User: The target is the regulatory protein RecX from a Flavobacteriales bacterium.

Target sequence: MSFPQKKISVDEAIIKARTFCNYRDRCHKEVKDKLYGLGLWKNEVDQVMMQMMDEDLLNEERYARSFARGYFRTKRWGKIKIRYELQSKQIHSSLIQTALTEIDEDEYQQTIKHLIQKKLGLLKGEKSMSKKQKVVNYLMQKGYQFGDFKRELSEALNEKP

Starting minibinder: MSDLERVYGGIPLKNLAMSADAVIEDKEVLGLTPTTRENFASAIELLRAYIANPKNSEADKAEARRILERVERASQ

Structure prediction before any mutation:
Amino acid sequence: MSFPQKKISVDEAIIKARTFCNYRDRCHKEVKDKLYGLGLWKNEVDQVMMQMMDEDLLNEERYARSFARGYFRTKRWGKIKIRYELQSKQIHSSLIQTALTEIDEDEYQQTIKHLIQKKLGLLKGEKSMSKKQKVVNYLMQKGYQFGDFKRELSEALNEKP
Amino acid sequence: MSDLERVYGGIPLKNLAMSADAVIEDKEVLGLTPTTRENFASAIELLRAYIANPKNSEADKAEARRILERVERASQ
Repeated sequence: MSFPQKKISVDEAIIKARTFCNYRDRCHKEVKDKLYGLGLWKNEVDQVMMQMMDEDLLNEERYARSFARGYFRTKRWGKIKIRYELQSKQIHSSLIQTALTEIDEDEYQQTIKHLIQKKLGLLKGEKSMSKKQKVVNYLMQKGYQFGDFKRELSEALNEKP
Repeated sequence: MSDLERVYGGIPLKNLAMSADAVIEDKEVLGLTPTTRENFASAIELLRAYIANPKNSEADKAEARRILERVERASQ
């Protein structure tokens, strides 16, 4: 009597994995979770993963780079938040560093300037100390390092050294 | 309490922890560059402001001190 959790052959799993990966780029965790959910054992999961990599349907560097560029451009996430999300997907730290190079440094600094001015505009009428606290919290929540924006914020608030 | 401690001592501890982890990781991968040195100094500054803020609980301050020790060790 067989258990229900393994109802699928490796060949059938390959077909399903192709469909899954063709729909959009996937990280390794996503594909592994799907294959384990189909009832495959570790060696079978490894085999299907290797096949998807051989076909270039699964490429974790491509996934991570697209993630970093996309979330920076569409959501204006800072590098801390992008790193945190990629880490939650179990992507290796060296690959995360590679992915973060997709973010142009000049564009990153201009985005910081833009976010500061946008947030300050929403806080018109508030006291200077309250604005400063709220902008710092906002940028850090979006994943920006304080050291990367503290000077720009001080200048935007007309603070003297 | 300085303006720094008053303004920055209210940053949520979760955000300080994530910032600290990123700084340490950046040093491990990139080494000590002018940018990573700046970010170490800034992370230390914010953690000290958090610890100095009397509105933060003693349990959270204890955690912030553990993070600070880890960051200071990594900065050397």

All structures and binding effects here are computed predictions, not experimental findings.

If we make Arg6→Leu in the binder, do we lose predicted affinity?

Advisor: Yes, it falls sharply. Arg6, in the first helix, only grazes target Met129, yet the leucine variant has no reliable pose. So faint a contact doesn't explain the loss.

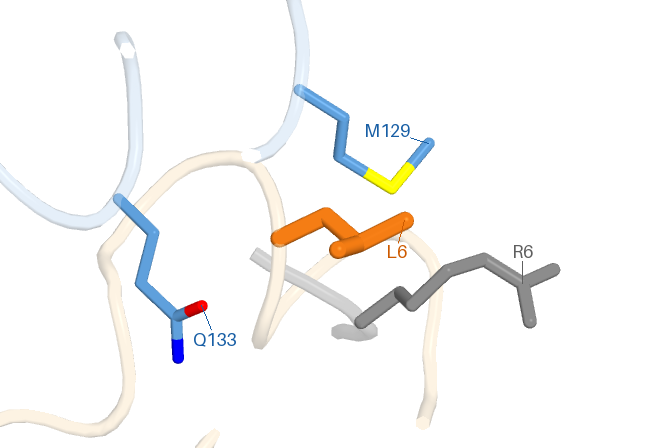
Arg6→Leu overlaid on the earlier pose near Met129 and Gln133, with the old side chain gray, the new one orange and target residues blue. Here and below, any dashes link polar atoms that lie close in one sampled model; the text follows the consensus of the predictions, so the two can differ.

User: Categorise Tyr8→Trp/Glu45→Phe: is it predicted to enhance affinity, reduce it or be neutral?

Advisor: Affinity-reducing. In the first helix, tryptophan keeps tyrosine's packing against target Lys132, Val136 and Phe146 but drops the hydrogen bond to Lys132. In the third, Phe45 trades a salt bridge with target Lys150 for contact with Phe146. Either polar loss could be responsible.

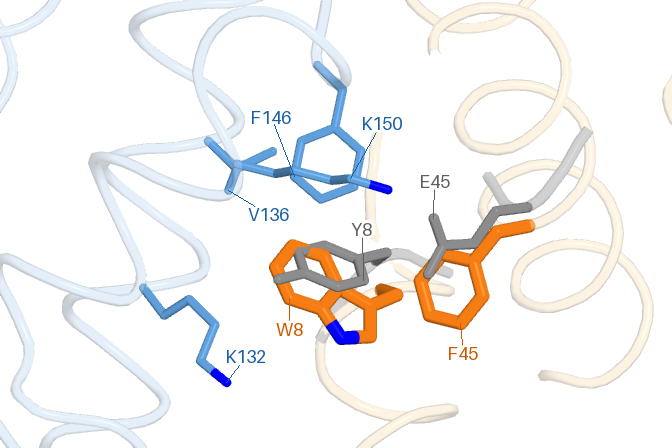
Tyr8→Trp/Glu45→Phe with target Lys132, Val136, Phe146 and Lys150.

User: How does predicted binding shift, if at all, with Ala22→Gly/Glu25→Phe?

Advisor: Steeply downward. In the second helix, Ala22 rests against target Arg83 and Glu25 brushes it; the variant has no dependable placement. Glycine may loosen the helix, but the two edits can't be separated.

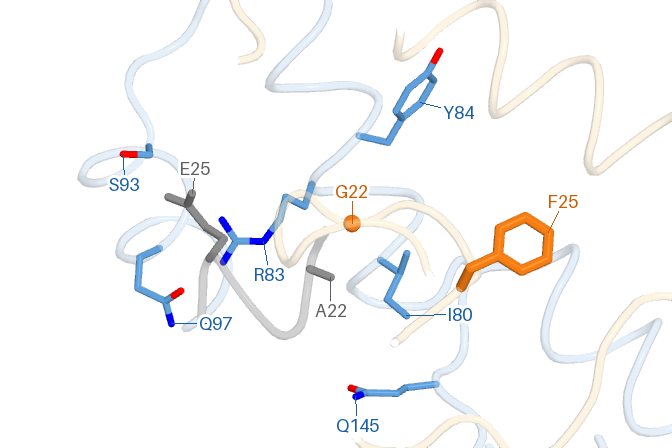
Ala22→Gly/Glu25→Phe with target Ile80, Arg83, Tyr84 and Gln97.

User: Would Ser42→Val bind any differently from the incumbent?

Advisor: Yes, much more weakly, by prediction. This third-helix position exchanges a hydrogen bond to target Lys150 for packing against Phe146. The binder also loses Tyr8's hydrogen bond to target Lys132, and Ser19's backbone bond and Asn39's contact with target Gln145, suggesting that branched valine unsettles the wider fit.

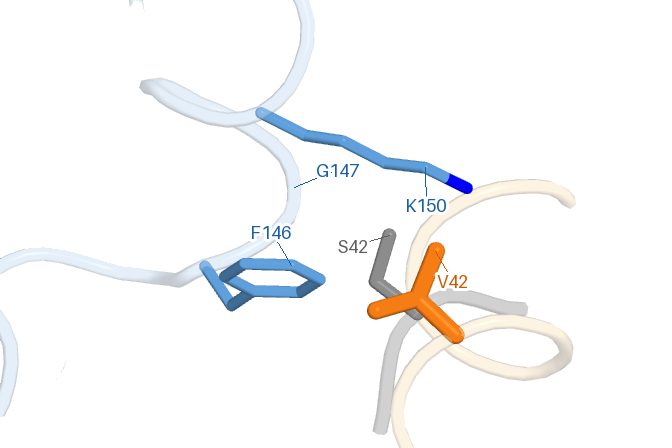
Ser42→Val with target Phe146, Gly147 and Lys150.

User: Classify binding with Glu25→Lys as increased, decreased or unchanged.

Advisor: Essentially unchanged in the prediction, so the incumbent stays. Both side chains merely skim target Arg83, which may be why the charge reversal is tolerated. Binder Ser42 also swaps its bond to target Lys150 for contact with Phe146, so that bond looks dispensable.

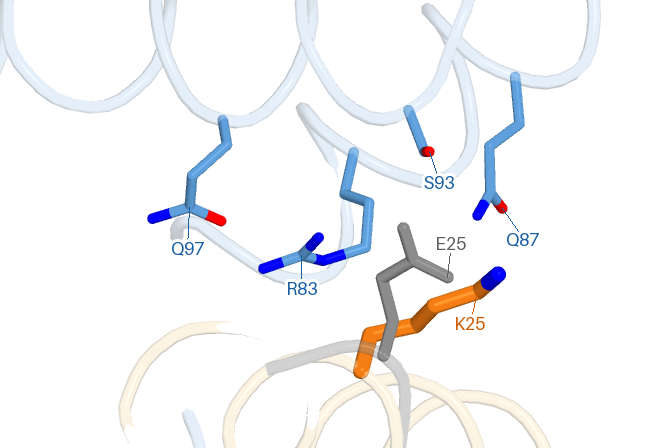
Glu25→Lys with target Arg83, Gln87, Ser93 and Gln97.

User: Do we lose affinity with Ala22→Glu?

Advisor: Yes, the predicted loss is large, and no trustworthy pose remains. An acid might seem a natural partner for target Arg83, but the spot alanine fills is probably too tight for a long, charged side chain.

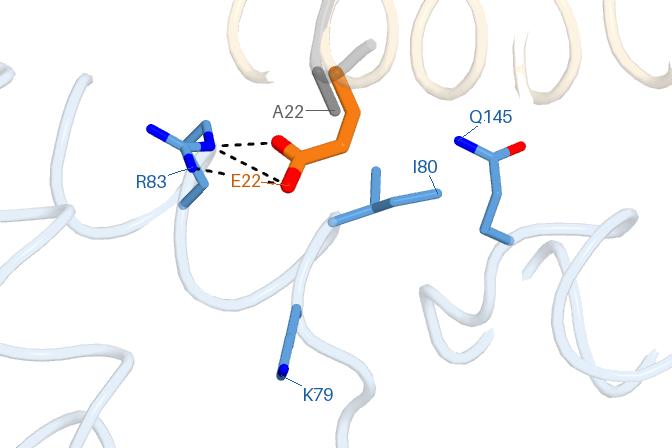
Ala22→Glu with target Lys79, Ile80, Arg83 and Gln145.

User: Which category does Val29→Tyr fall into?

Advisor: Affinity-enhancing, as modelled, and it becomes the incumbent. Valine, in the second helix, reaches only target Gln97. Tyrosine keeps that contact and extends over Ser93 and Ser94, where a broad ring with a polar tip plausibly suits the polar helical surface.

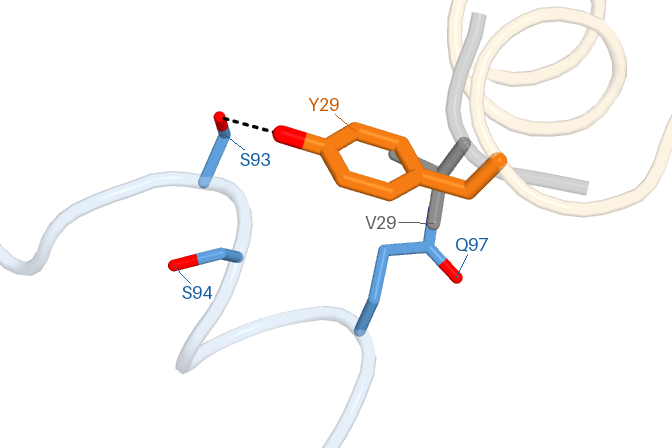
Val29→Tyr with target Ser93, Ser94 and Gln97.

User: Does Asn39→Ser shift binding?

Advisor: It shifts far downward in the model. Asn39, in the third helix, leans on target Gln145, while serine, apparently too short, holds no lasting contact. Neighbouring binder Glu38 also loses its salt bridge to target Lys150.

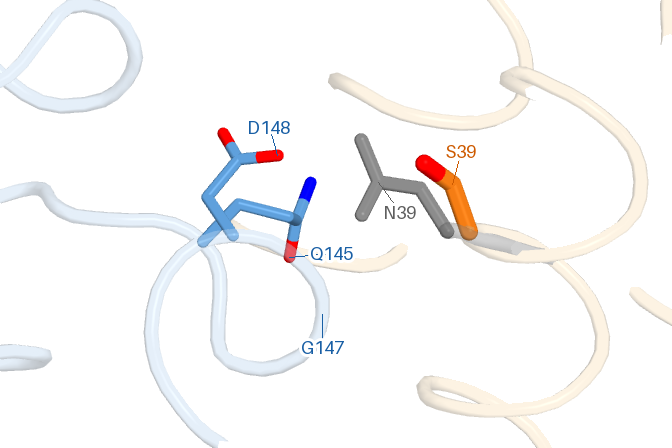
Asn39→Ser with target Gln145, Gly147 and Asp148.

User: Would Ala22→Val/Tyr29→Phe bind differently from the incumbent?

Advisor: Yes, it is expected to bind much more weakly. Val22 adds target Ile80 to alanine's Arg83 contact, while Phe29 keeps target Gln97 but loses Ser93 and Ser94. Binder Asp21 gains a hydrogen bond to target Tyr84, and Glu38's salt bridge goes. Crowding at 22 or the missing hydroxyl at 29 could be the cause.

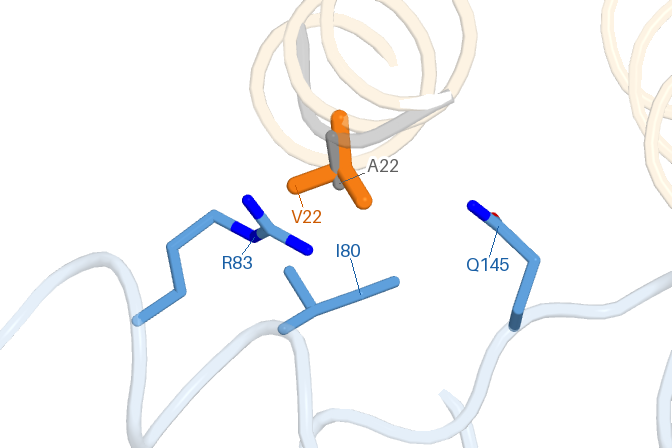
Ala22→Val with target Ile80, Arg83 and Gln145.

User: Is binding increased, decreased or unchanged by Tyr8→Glu?

Advisor: Decreased, the model predicts. Tyrosine hydrogen-bonds to target Lys132 and lies against it and Phe146. Glutamate only grazes Phe146 and forms no salt bridge with the lysine. Binder Arg6 settles against target Met129, apparently without compensating.

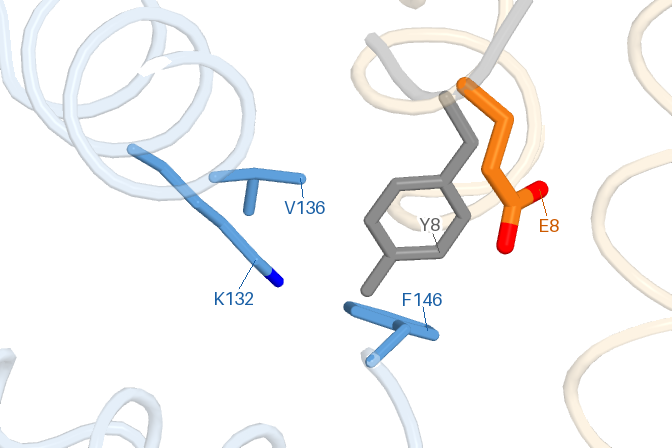
Tyr8→Glu with target Lys132, Val136 and Phe146.

User: If we make Val23→Tyr, do we lose affinity?

Advisor: Yes, predicted affinity drops heavily. Val23, in the second helix, has only a glancing contact with target Gln145, and the variant can't be placed with confidence. There may be no room for a ring.

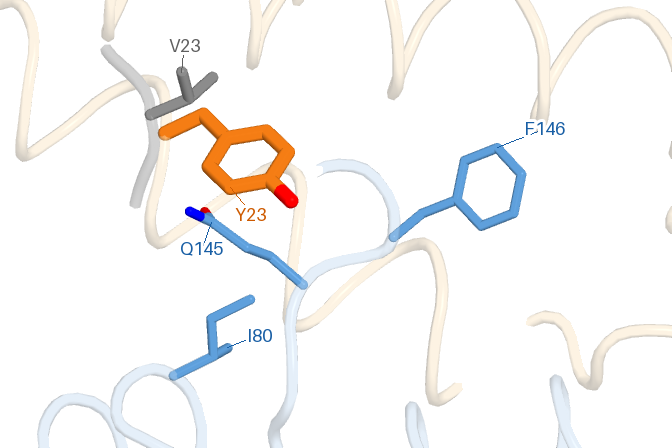
Val23→Tyr with target Ile80, Gln145 and Phe146.

User: How would you categorise Leu46→Tyr?

Advisor: Strongly affinity-reducing, by prediction. Like leucine, tyrosine at this third-helix position meets target Met140 and Phe146. Binder Asp21 gains a bond to target Tyr84, but Tyr8 loses its hold on target Lys132, perhaps displaced by the added bulk.

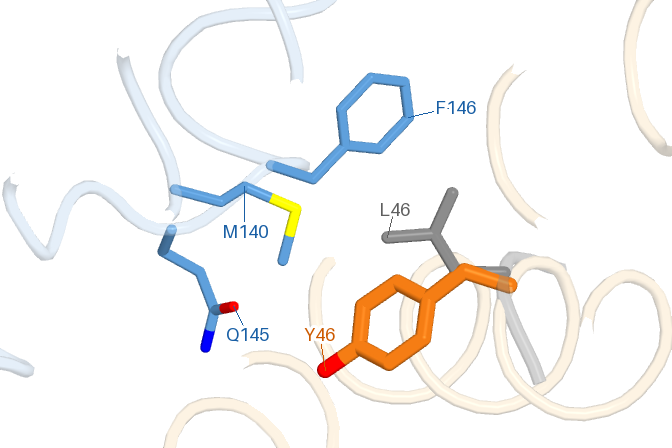
Leu46→Tyr with target Met140, Gln145 and Phe146.

User: Which way, if any, does Ser19→Asn/Leu46→Ile move binding?

Advisor: Far downward in the prediction, leaving no credible pose. Ser19, in the second helix, hydrogen-bonds to target Gln145, backbone included, while Leu46 sits against target Met140 and Phe146. Both sites may demand a precise shape, though neither edit is isolated.

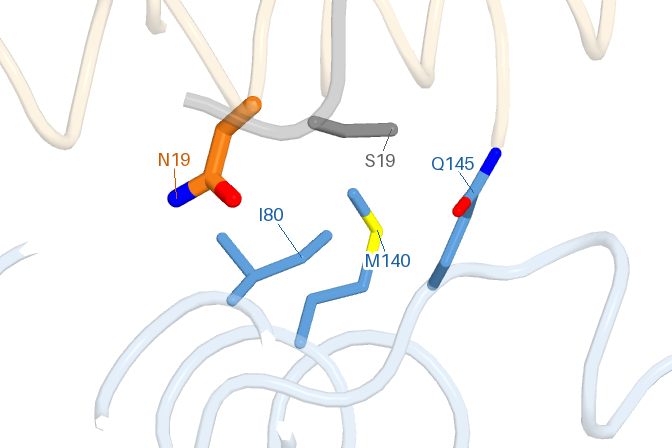
Ser19→Asn with target Ile80, Met140 and Gln145.

User: Would Tyr8→Phe behave differently from the incumbent?

Advisor: Yes, modelled binding is much weaker, with no reliable pose. Only the hydroxyl is removed, which points to the hydrogen bond with target Lys132. But glutamate also lacks that bond and suffers less, so the contacts don't explain the severity.

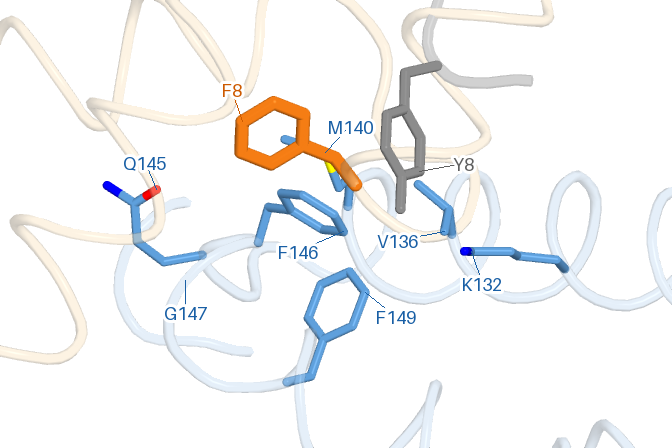
Tyr8→Phe overlaid on the earlier pose near target Lys132, Val136 and Phe146.

User: Classify the effect of Leu46→Asn on binding.

Advisor: Decreased, as computed. Asparagine leaves target Met140 and hardly reaches Phe146, probably a poor polar match for this greasy patch. Binder Val7 picks up target Val136, but Tyr8 lets go of target Lys132 and Glu45 loses its bridge to target Lys150.

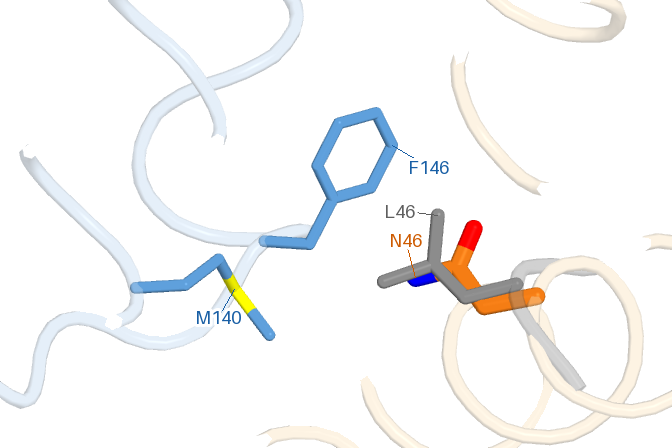
Leu46→Asn with target Met140 and Phe146.

User: Does Glu25→Thr/Glu38→Ser cost affinity?

Advisor: Yes, predicted affinity falls. With Tyr29 present, Glu25 forms a salt bridge with target Arg83 and a hydrogen bond to Ser93; threonine merely rests on Arg83, and binder Ala22 loses that contact. Ser38 gives up the bridge to target Lys150 and only brushes Gly147. Either lost charge pair might matter.

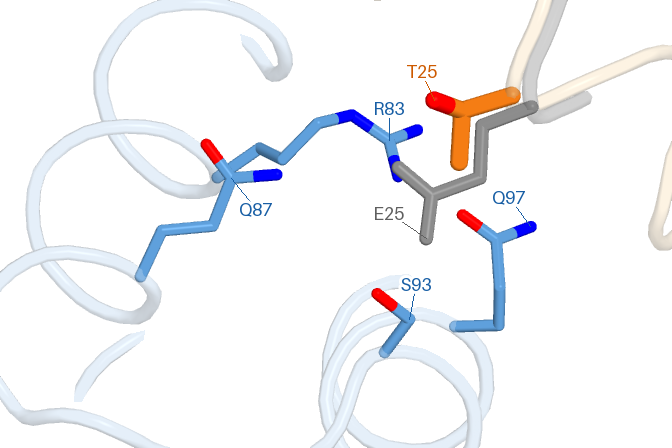
Glu25→Thr with target Arg83, Gln87, Ser93 and Gln97.

User: Categorise Asn15→Leu/Thr35→Lys.

Advisor: Affinity-enhancing in the prediction, making it the incumbent. In the second helix, Leu15 keeps asparagine's contact with target Met140 and adds Gln141. In the third, Thr35 scarcely reaches target Asp148, whereas lysine forms a salt bridge with it and hydrogen-bonds to Gly147's backbone. Binder Tyr29 gains a bond to target Ser94's backbone, while Glu38's bridge and Asn39's contact lapse. Hydrophobic cover and charge pairing are both plausible contributors.

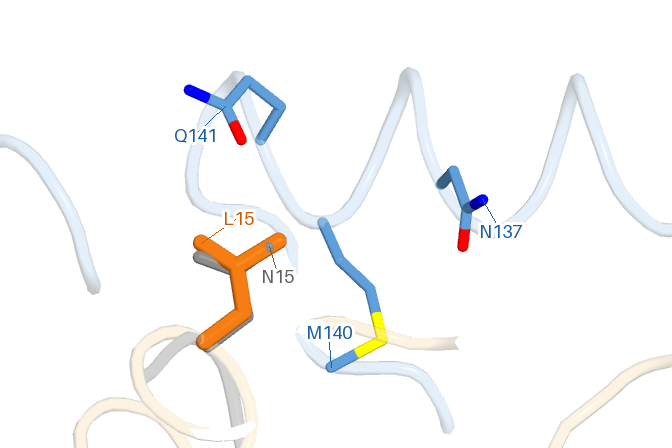
Asn15→Leu with target Asn137, Met140 and Gln141.

User: How does binding shift, if at all, with Glu25→Asp?

Advisor: Sharply downward, as modelled. Glu25 now lies along target Arg83, forms a salt bridge with it and hydrogen-bonds to Gln87. Aspartate, one carbon shorter, hardly reaches either. Binder Ala22 gains target Ile80 and Asn39 engages target Gln145, but Ser19 loses a bond to that glutamine. Reach seems to matter, which may also explain why long lysine is tolerated in the starting design.

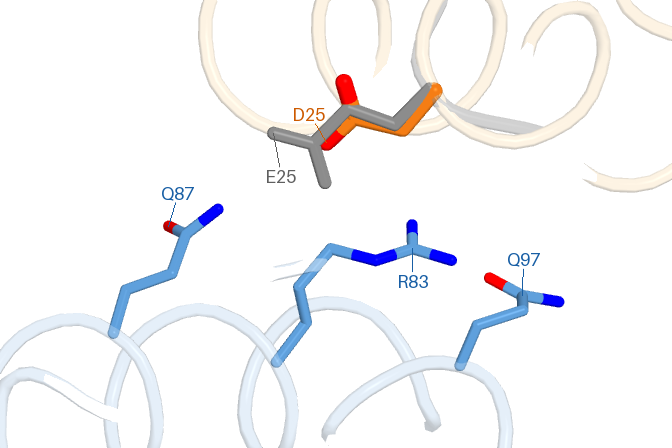
Glu25→Asp with target Arg83, Gln87 and Gln97.

User: Which design is best overall?

Advisor: The one carrying Asn15→Leu/Val29→Tyr/Thr35→Lys, which has a confidently modelled interface and is predicted to bind far better than the start.

Final sequence: MSDLERVYGGIPLKLLAMSADAVIEDKEYLGLTPKTRENFASAIELLRAYIANPKNSEADKAEARRILERVERASQ

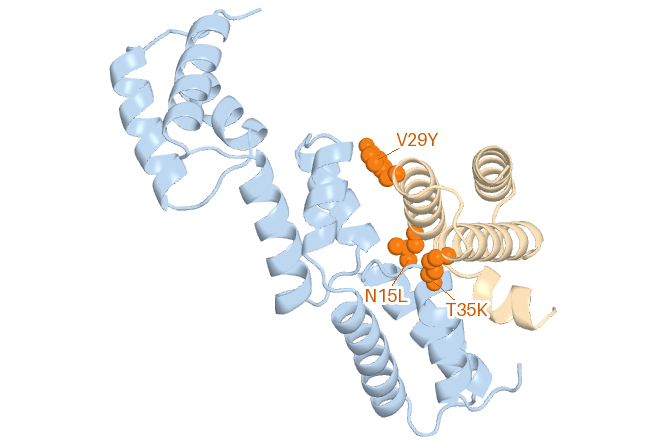
The final complex, with the target pale blue, the binder pale orange and side chains that differ from the start as orange spheres.

User: What does this target want from a binder?

Advisor: The predictions favor hydrophobic cover for target Met129, Val136, Met140 and Phe146, supplied by binder Val7, Tyr8, Ile11, Leu15 and Leu46, with binder Met18 against target Ile80 and Tyr84. Position 8 prefers tyrosine, although its hydrogen bond is absent from the final model, and 46 prefers leucine to bulkier tyrosine or polar asparagine.

Around that core, they favor side chains with reach: Tyr29 over target Ser93, Ser94 and Gln97, Glu25 alongside Asp26 at target Arg83, Glu45 at target Lys150 and Lys35 at target Asp148. The benefit of Lys35 is seen only together with Leu15.

They also favor keeping binder Ser19, Ala22, Val23 and Ser42 small, and leaving Arg6 and Asn39 alone despite their modest contacts. The changes to avoid are added bulk at those small positions, shortening Glu25 and removing the tyrosine hydroxyl at position 8.